User: An aspartate on a helix of this BrnT family toxin, a bacterial protein, sits among other acidic residues where a nanobody's CDR1 and CDR2 meet it.

The target is MRLRHLDWDEVNIAHIARHNVTPDEVDEAFEEKHLIFKSRDGRYMLLGRSAAGRYLMVAFAVKVGVARVITARDMNNAEKKRYQ

The starting nanobody is QVQLVESGGGLVQAGGSLRLSCAASRRTLSYNIMAWFRQAPGKEREFVAKIYLYTGRTTYGDSVKGRFTISRDKGKNTVYLQMDSLKPEDTAVYYCAAGSGVRTTVTAEQYRYWGQGTQVTVSS

This is the structural model for those sequences.
């Protein structure tokens, strides 16, 4: 998958802040080693790590090379297993 | 709409120093990274440095590591590039950019907003 950039605004930044995740940590998860899984309706799940080593799950949709982040949070145990 | 304005360029002798500034007209939530790129005549635009605006983490291009420092003024929507130990090879137009990151290799297409550039000339 080739993305040009992430679509950040007040809404999705506030949503991920509920899980104590910043846009920077999400960018890092996309930039570093990660796995991407496709779900229905053009939605995707990314499993990746922040620069500080935090295990993140990022749910996003893609339109014309731009990723719209829907949510981001710490991985659960099953997701960590899948990542490794 | 964000406008980026670079300043601080000029002529300097090899071994000297310059400090570039980039002022953003406003902080919007549409970007979380500010970066410097440069372009010498006849060459491709080259990544110089970036700073993540939430964490303050920085990354540098290999050709400038240890000589250049990117920093920010949290209160003023301004980033700086301190350039020390300047070489003639650092001669270029320096551009400020703002955007987000999606790849390990930093590319210009990741940045939505660009300044007009400021000339830096390093004489031998």
């Amino acid at each position: 998958m080739r993305l040009r950039h992430l679509d950040w605004d007040e809404v999705n930044i506030a949503h991920i802040a509920r899980h104590n995740v910043t846009p920077d940590e999400v960018d890092e998860a996309f930039e570093e080693k990660h796995l991407i899984f496709k779900s229905r309706d053009g939605r995707y799940m990314l499993l990746g790590r922040s620069a500080a080593g935090r295990y993140l799950m990022v749910a996003f949709a893609v339109k014309v090379g731009v990723a719209r982040v829907i949510t981001a949070r710490d991985m659960n145990n099953a997701e960590k297993k899948r990542y490794q | 709409q964000v406008q980026l304005v670079e300043s601080g360029g000029g002529l300097v002798q090899a071994g000297g120093s310059l400090r570039l500034s980039c002022a953003a007209s406003r902080r919007t939530l549409s970007y979380n990274i500010m970066a410097w790129f440069r372009q010498a005549p006849g060459k491709e635009r080259e990544f110089v440095a970036k700073i993540y605006l939430y964490t303050g983490r920085t990354t540098y291009g290999d050709s400038v590591k240890g000589r250049f420092t990117i920093s920010r003024d949290k209160g003023k929507n301004t980033v700086y590039l301190q350039m020390d130990s300047l070489k003639p090879e650092d001669t270029a137009v320096y551009y400020c950019a703002a955007g987000s990151g999606v790849r390990t290799t930093v590319t210009a297409e990741q940045y939505r907003y660009w300044g007009q550039g400021t000339q830096v000339t390093v004489s031998s």

How should I read the comparisons?

Reply: Every structure and outcome is computed, and none is measured. Each variant is built on the best design so far, the reference, and compared with it. Numbering is sequential along each chain, with no antibody scheme. Your aspartate is target Asp24.

User: Is p.Arg57Tyr, in CDR2, predicted to strengthen or weaken binding?

Reply: It is predicted to weaken it greatly. Binder Arg57 forms a salt bridge with target Glu28 and rests against it and Ala51. The tyrosine variant has no reliable pose, so its contacts are unknown, but losing the charge is a plausible cause.

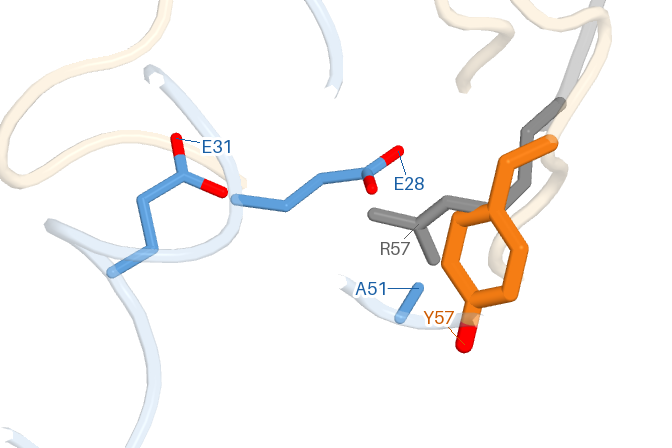
The p.Arg57Tyr site near target Glu28, Glu31 and Ala51, with the old side chain gray, the new one orange and target residues blue. Dashes in these pictures mark polar contacts in a single prediction; the text follows the consensus of the predictions, so the two can differ.

User: With p.Leu29Gly, in CDR1, does the binder become less sticky?

Reply: Yes, less sticky in the prediction. Leucine lies against target Asp9, Glu10 and Ile13, whereas glycine only grazes Trp8, Asp9 and Ile13. This patch seems to need a side chain to cover it.

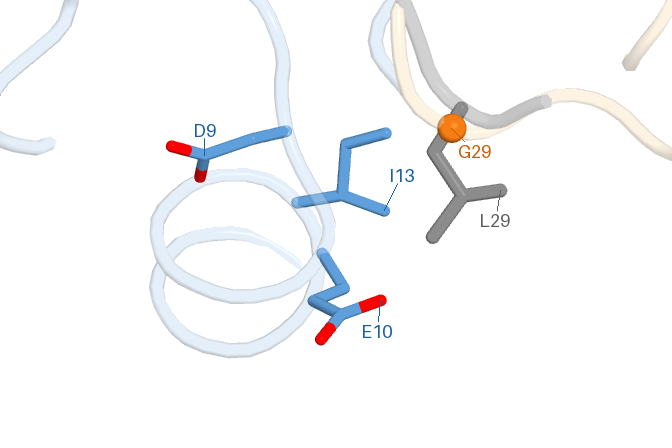
The p.Leu29Gly site beside target Asp9, Glu10 and Ile13.

User: Does p.Asn32Gln, also in CDR1, outperform the reference?

Reply: No, its predicted binding is far poorer. Binder Asn32 touches target Pro23 and hydrogen bonds to Asp24 and Asp27. Glutamine offers the same amide one carbon farther out, and the complex cannot be placed with confidence. Exact reach may matter here.

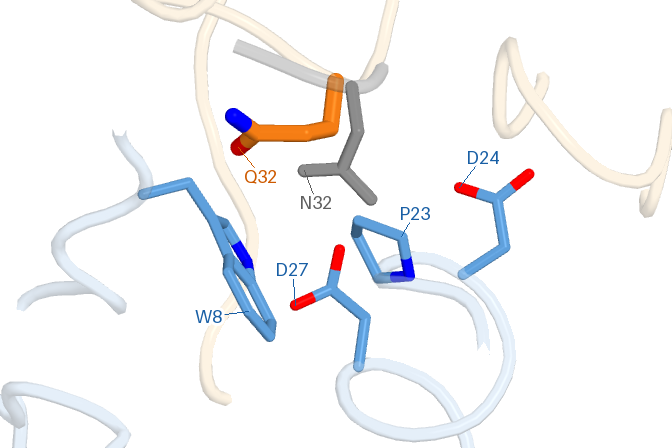
The p.Asn32Gln site with target Trp8, Pro23, Asp24 and Asp27.

User: Does p.Glu109Leu, in CDR3, strengthen or weaken binding?

Reply: It is expected to weaken it sharply. The glutamate pairs with target Arg2, while leucine finds no lasting partner. Binder Val102 and Thr105 pick up contacts with target Phe30 and Glu31 respectively, and Thr104 loses a hydrogen bond. The salt bridge probably helps position the loop.

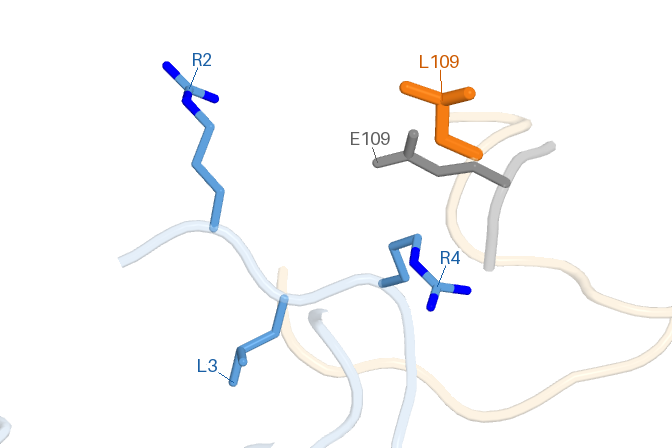
The p.Glu109Leu site near target Arg2, Leu3 and Arg4.

User: Is the binder less sticky with p.Tyr52Arg, in CDR2?

Reply: Yes, it is modelled as much less sticky. Tyrosine lies against target Asp24 and Glu28 and hydrogen bonds to Glu31. Arginine keeps that packing and forms salt bridges with Asp27, Glu28 and Glu31. However, binder Arg57 loses its packing against Glu28, and Arg103 and Thr104 lose hydrogen bonds to the target backbone. The added charge pairs apparently cannot repay that disturbance.

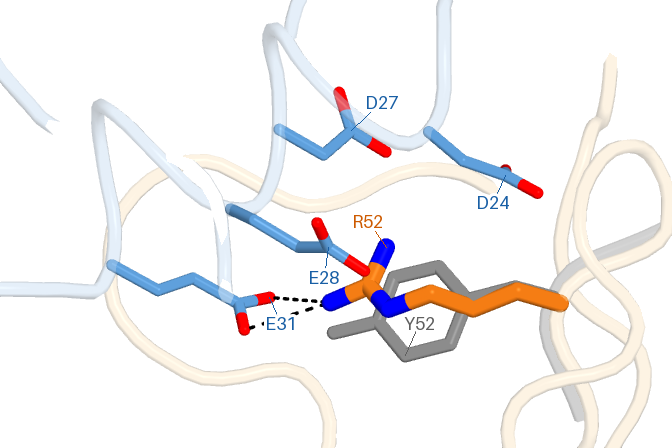
The p.Tyr52Arg site among target Asp24, Asp27, Glu28 and Glu31.

User: Would p.Thr104His, in CDR3, beat the reference?

Reply: No, it is predicted to fall far short. Binder Thr104 hydrogen bonds to the backbone of target Glu31, while histidine makes no stable contact. Binder Arg103 and Glu109 also lose their links to target Leu3 and Arg2, suggesting that the ring unsettles the loop.

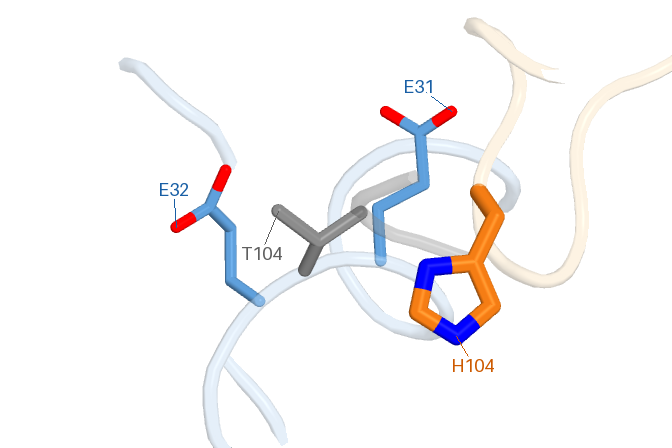
The p.Thr104His site beside target Glu31 and Glu32.

User: Which way does p.Arg103Asn move binding?

Reply: It weakens predicted binding greatly. Binder Arg103 sits near the like charge of target Arg2, but hydrogen bonds to the Leu3 backbone. Asparagine removes both the repulsion and the bond, merely brushing Leu3 and Glu31, and binder Glu109 loses its salt bridge. Asparagine may simply be too short.

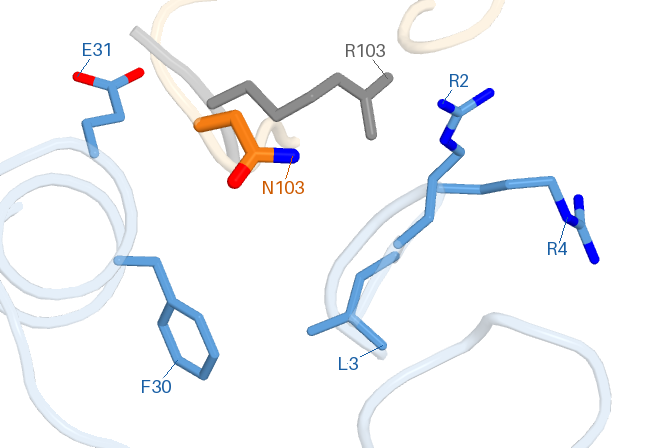
The p.Arg103Asn site with target Arg2, Leu3, Arg4, Phe30 and Glu31.

User: Does p.Val102Leu/p.Arg112Ser, both in CDR3, make it less sticky?

Reply: Yes, far less sticky by computation. Valine nestles against target Leu3 through Leu6, whereas leucine meets Glu31 instead. Serine gives up the arginine's contact with target His5, and binder Arg103 loses its bond to Leu3. CDR3 seems to slip off the target's N-terminal stretch, though neither replacement can be blamed alone.

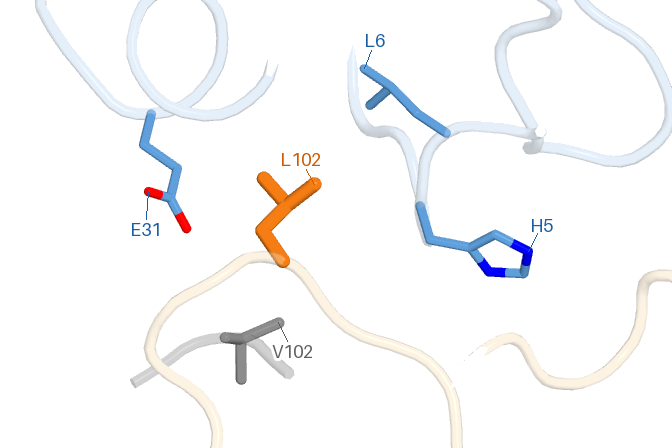
The p.Val102Leu site with target His5, Leu6 and Glu31, the old binder overlaid on the new pose.

User: Does p.Arg103Tyr/p.Thr104Lys outperform the reference?

Reply: Yes, it is predicted to bind better, and it becomes the reference. Tyrosine keeps the hydrogen bond to the target Leu3 backbone and lies against Arg2 and Leu3 without charge repulsion. Lysine trades threonine's bonds to target Glu31 for a salt bridge with Glu32. Both changes make chemical sense, but their shares of the gain are unknown.

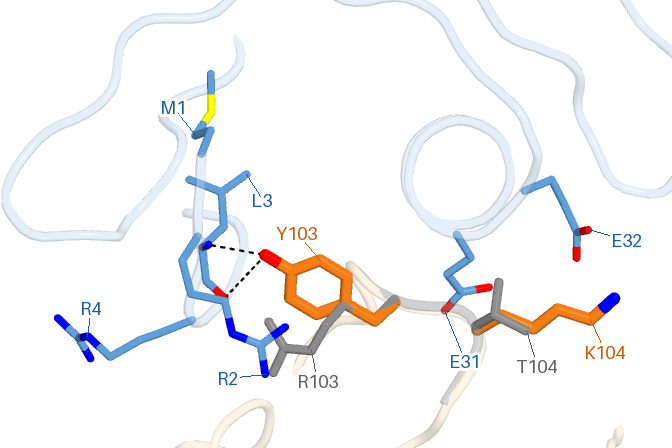
The p.Arg103Tyr/p.Thr104Lys sites with target Met1 through Arg4, Glu31 and Glu32.

User: Does p.Lys50Arg/p.Tyr52Leu, in CDR2, strengthen or weaken binding?

Reply: It is predicted to weaken it severely. The lysine's salt bridge with target Glu31 dwindles to a glancing touch from arginine. Leucine retains none of the tyrosine's contacts with target Asp24, Glu28 and Glu31. Either loss could explain the drop.

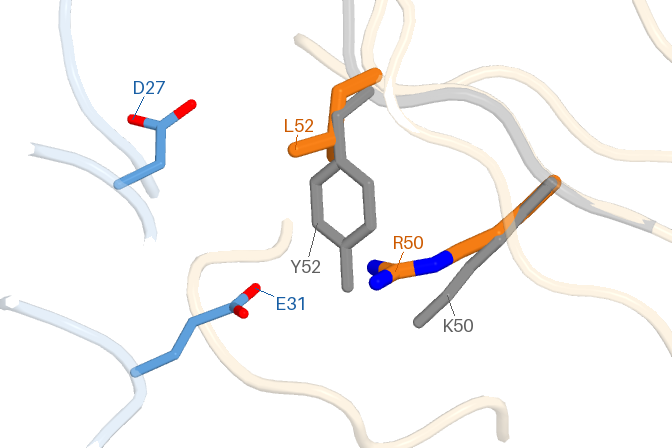
The p.Lys50Arg/p.Tyr52Leu sites near target Asp27 and Glu31, the old binder overlaid on the new pose.

User: Is p.Tyr52Arg/p.Arg112Lys less sticky?

Reply: Yes, much less in the model. Arginine at binder position 52 pairs with target Asp27 and Glu31, but both it and Arg57 lose packing against Glu28. Lysine at 112 fails to hold target His5. The result echoes p.Tyr52Arg alone, so the lysine's effect is unclear.

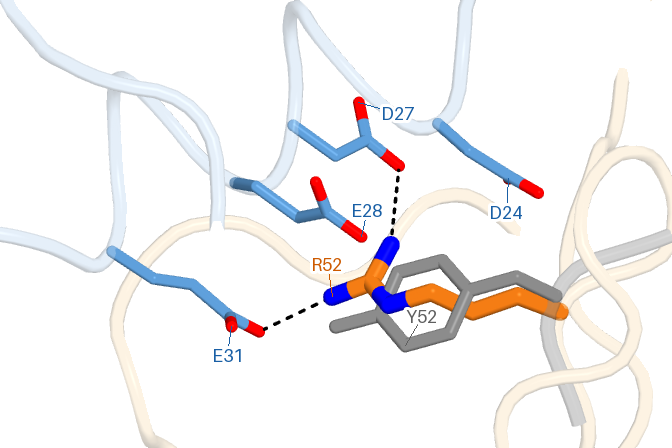
The p.Tyr52Arg site with target Asp24, Asp27, Glu28 and Glu31.

User: Is p.Leu29Lys better than the reference?

Reply: Yes, its predicted binding is stronger, and it is carried forward as the reference. Lysine covers target Asp9, Glu10 and Ile13 as leucine does, and binder Leu53 gains a backbone hydrogen bond to target Asp24. Its carbon chain probably preserves the packing that glycine lacks, while its charge may suit the nearby acids, although no salt bridge appears.

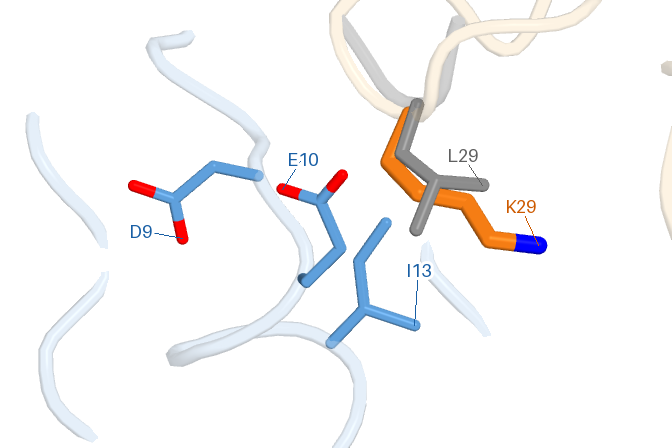
The p.Leu29Lys site beside target Asp9, Glu10 and Ile13.

User: Does p.Gln110Glu, in CDR3, strengthen or weaken binding?

Reply: Neither; predicted binding stays about the same, so glutamine remains. It only skims target Arg4 and His5. Glutamate sits near the like charge of target Glu31, while binder Val102 gains a backbone hydrogen bond to that residue. The effects may cancel.

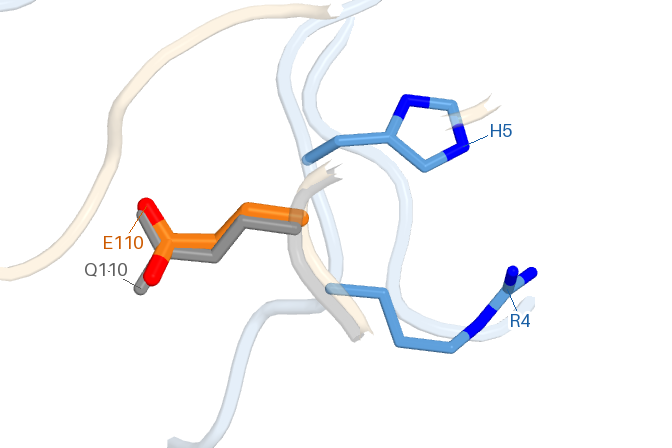
The p.Gln110Glu site near target Arg4 and His5.

User: Does p.Asn32Met cost stickiness?

Reply: Yes, the computed loss is large. Methionine touches target Trp8, Ile13 and Pro23, but cannot reproduce asparagine's hydrogen bonds to Asp24 and Asp27. Binder Leu53 also loses its bond to Asp24. Together with the glutamine result, this suggests a need for a short polar side chain.

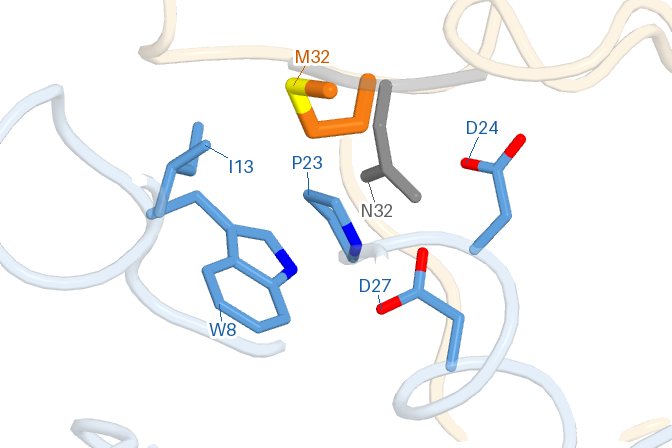
The p.Asn32Met site with target Trp8, Ile13, Pro23, Asp24 and Asp27.

User: Does p.Gln110Ala outperform the reference?

Reply: No, it underperforms in the prediction. Alanine, like glutamine, makes only faint contact with target Arg4 and His5. Binder Arg112 loses His5, while Val102 gains contacts with target Phe30 and Glu31. The direct contacts explain little; a longer side chain, whether glutamine or glutamate, may support the loop.

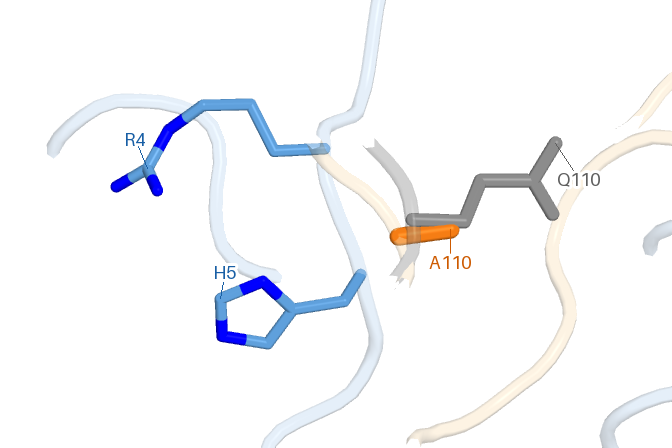
The p.Gln110Ala site near target Arg4 and His5.

User: What about p.Ile33Leu, in CDR1: stronger or weaker?

Reply: Much weaker, as predicted binding goes. Isoleucine lightly touches target Asp27 and Glu31, and leucine has no persistent contact. Binder Tyr52 shifts its packing from target Glu28 to Asp27. Isoleucine's branching may help position the tyrosine, but the contacts hardly account for so large a drop.

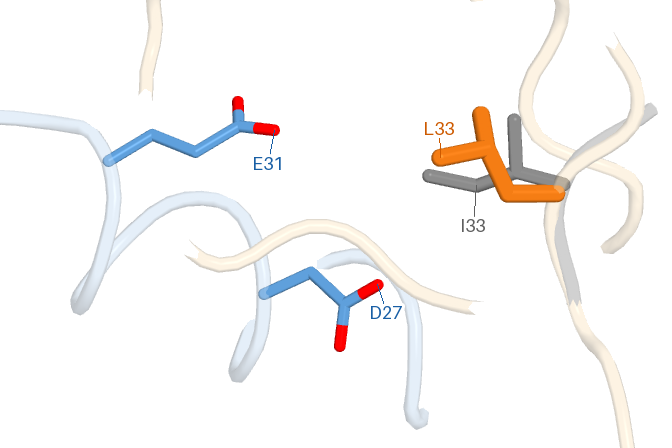
The p.Ile33Leu site beside target Asp27 and Glu31.

User: With p.Tyr52Arg/p.Lys104Glu, is the binder less sticky?

Reply: Yes, it is expected to be far less sticky. Arginine forms salt bridges with target Asp27 and Glu31, and again binder Arg57 loses packing against Glu28. Glutamate at 104 forfeits the salt bridge with target Glu32, which would tend to repel it. Since p.Tyr52Arg is damaging alone, the cost of this charge reversal is uncertain.

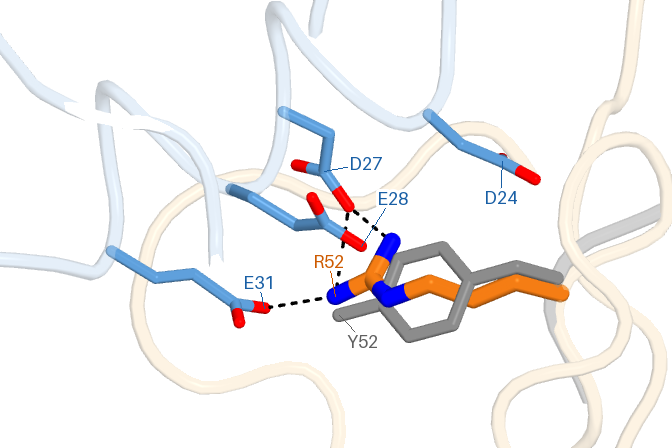
The p.Tyr52Arg site surrounded by target Asp24, Asp27, Glu28 and Glu31.

User: Does p.Leu53Phe/p.Thr55His, in CDR2, beat the reference?

Reply: No, it is modelled as binding less well. Phenylalanine loses leucine's backbone hydrogen bond to target Asp24. Histidine keeps its own backbone bond there, but swaps threonine's side-chain bond to Asp24 for one to Glu28. The pair seems to loosen the hold on the aspartate.

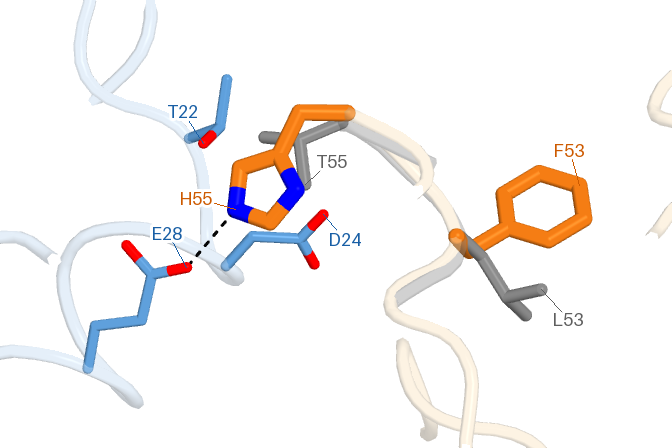
The p.Leu53Phe/p.Thr55His sites with target Thr22, Asp24 and Glu28.

User: Does p.Gly101Val/p.Tyr103Arg, in CDR3, strengthen or weaken binding?

Reply: Neither; predicted binding is on par, and the reference stays. Valine keeps glycine's backbone hydrogen bond to target Asp27 and adds packing against Asp27 and Glu31. Arginine keeps the bond to the target Leu3 backbone but restores the like charge near Arg2. A gain may offset a loss, or both may matter little.

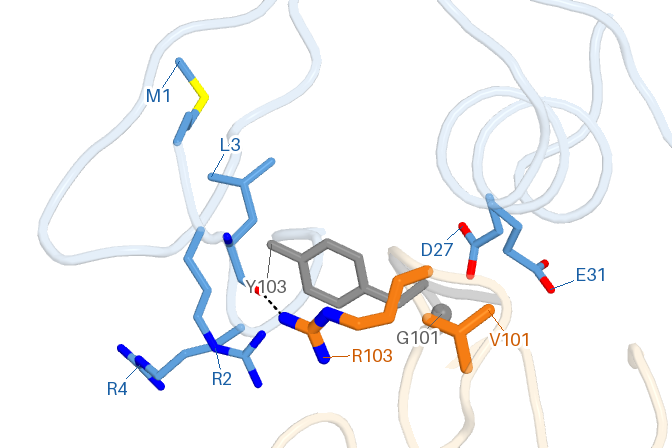
The p.Gly101Val/p.Tyr103Arg sites with target Met1 through Arg4, Asp27 and Glu31.

User: Which design is best overall?

Reply: It is p.Leu29Lys/p.Arg103Tyr/p.Thr104Lys, predicted to bind far better than the start, with a confidently modelled interface.

Its sequence is QVQLVESGGGLVQAGGSLRLSCAASRRTKSYNIMAWFRQAPGKEREFVAKIYLYTGRTTYGDSVKGRFTISRDKGKNTVYLQMDSLKPEDTAVYYCAAGSGVYKTVTAEQYRYWGQGTQVTVSS

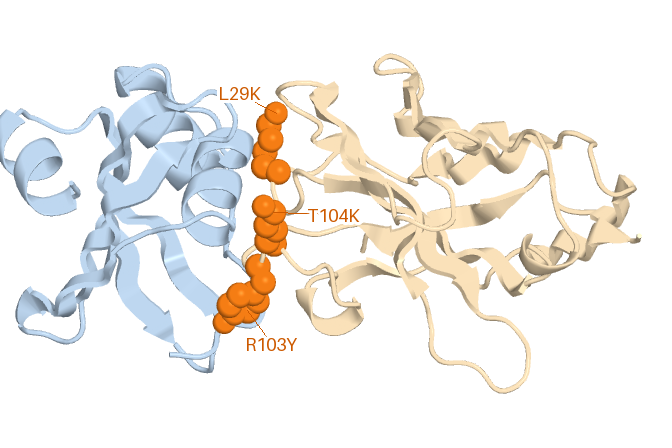
The whole final complex, with the target pale blue, the binder pale orange and side chains that differ from the start as orange spheres.

User: What does this target want from a binder?

Reply: The predictions favor a precise fit to the acidic helix. Target Asp24 takes hydrogen bonds from binder Asn32, Thr55 and the CDR2 backbone, and Asp27 from Asn32 and the Gly101 backbone. Positively charged Arg57 and Lys50 pair with target Glu28 and Glu31, with aromatic Tyr52 lying between them.

Along the target's N-terminal stretch, they favor compact Val102, acidic Glu109 facing target Arg2, Arg112 against target His5, and a side chain at binder position 103 long enough to reach the target Leu3 backbone. At the edges, they favor lysine at 29 over target Asp9, Glu10 and Ile13, and, alongside Tyr103, lysine at 104 facing target Glu32.

They disfavor trimming binder positions 29, 103 or 110, lengthening Asn32, removing the charges at 57 or 109, and putting histidine at 104 or leucine at 33. Positive charge needs the right place even on this acidic surface: every variant with arginine at 52 gains salt bridges there, yet is predicted to bind far worse.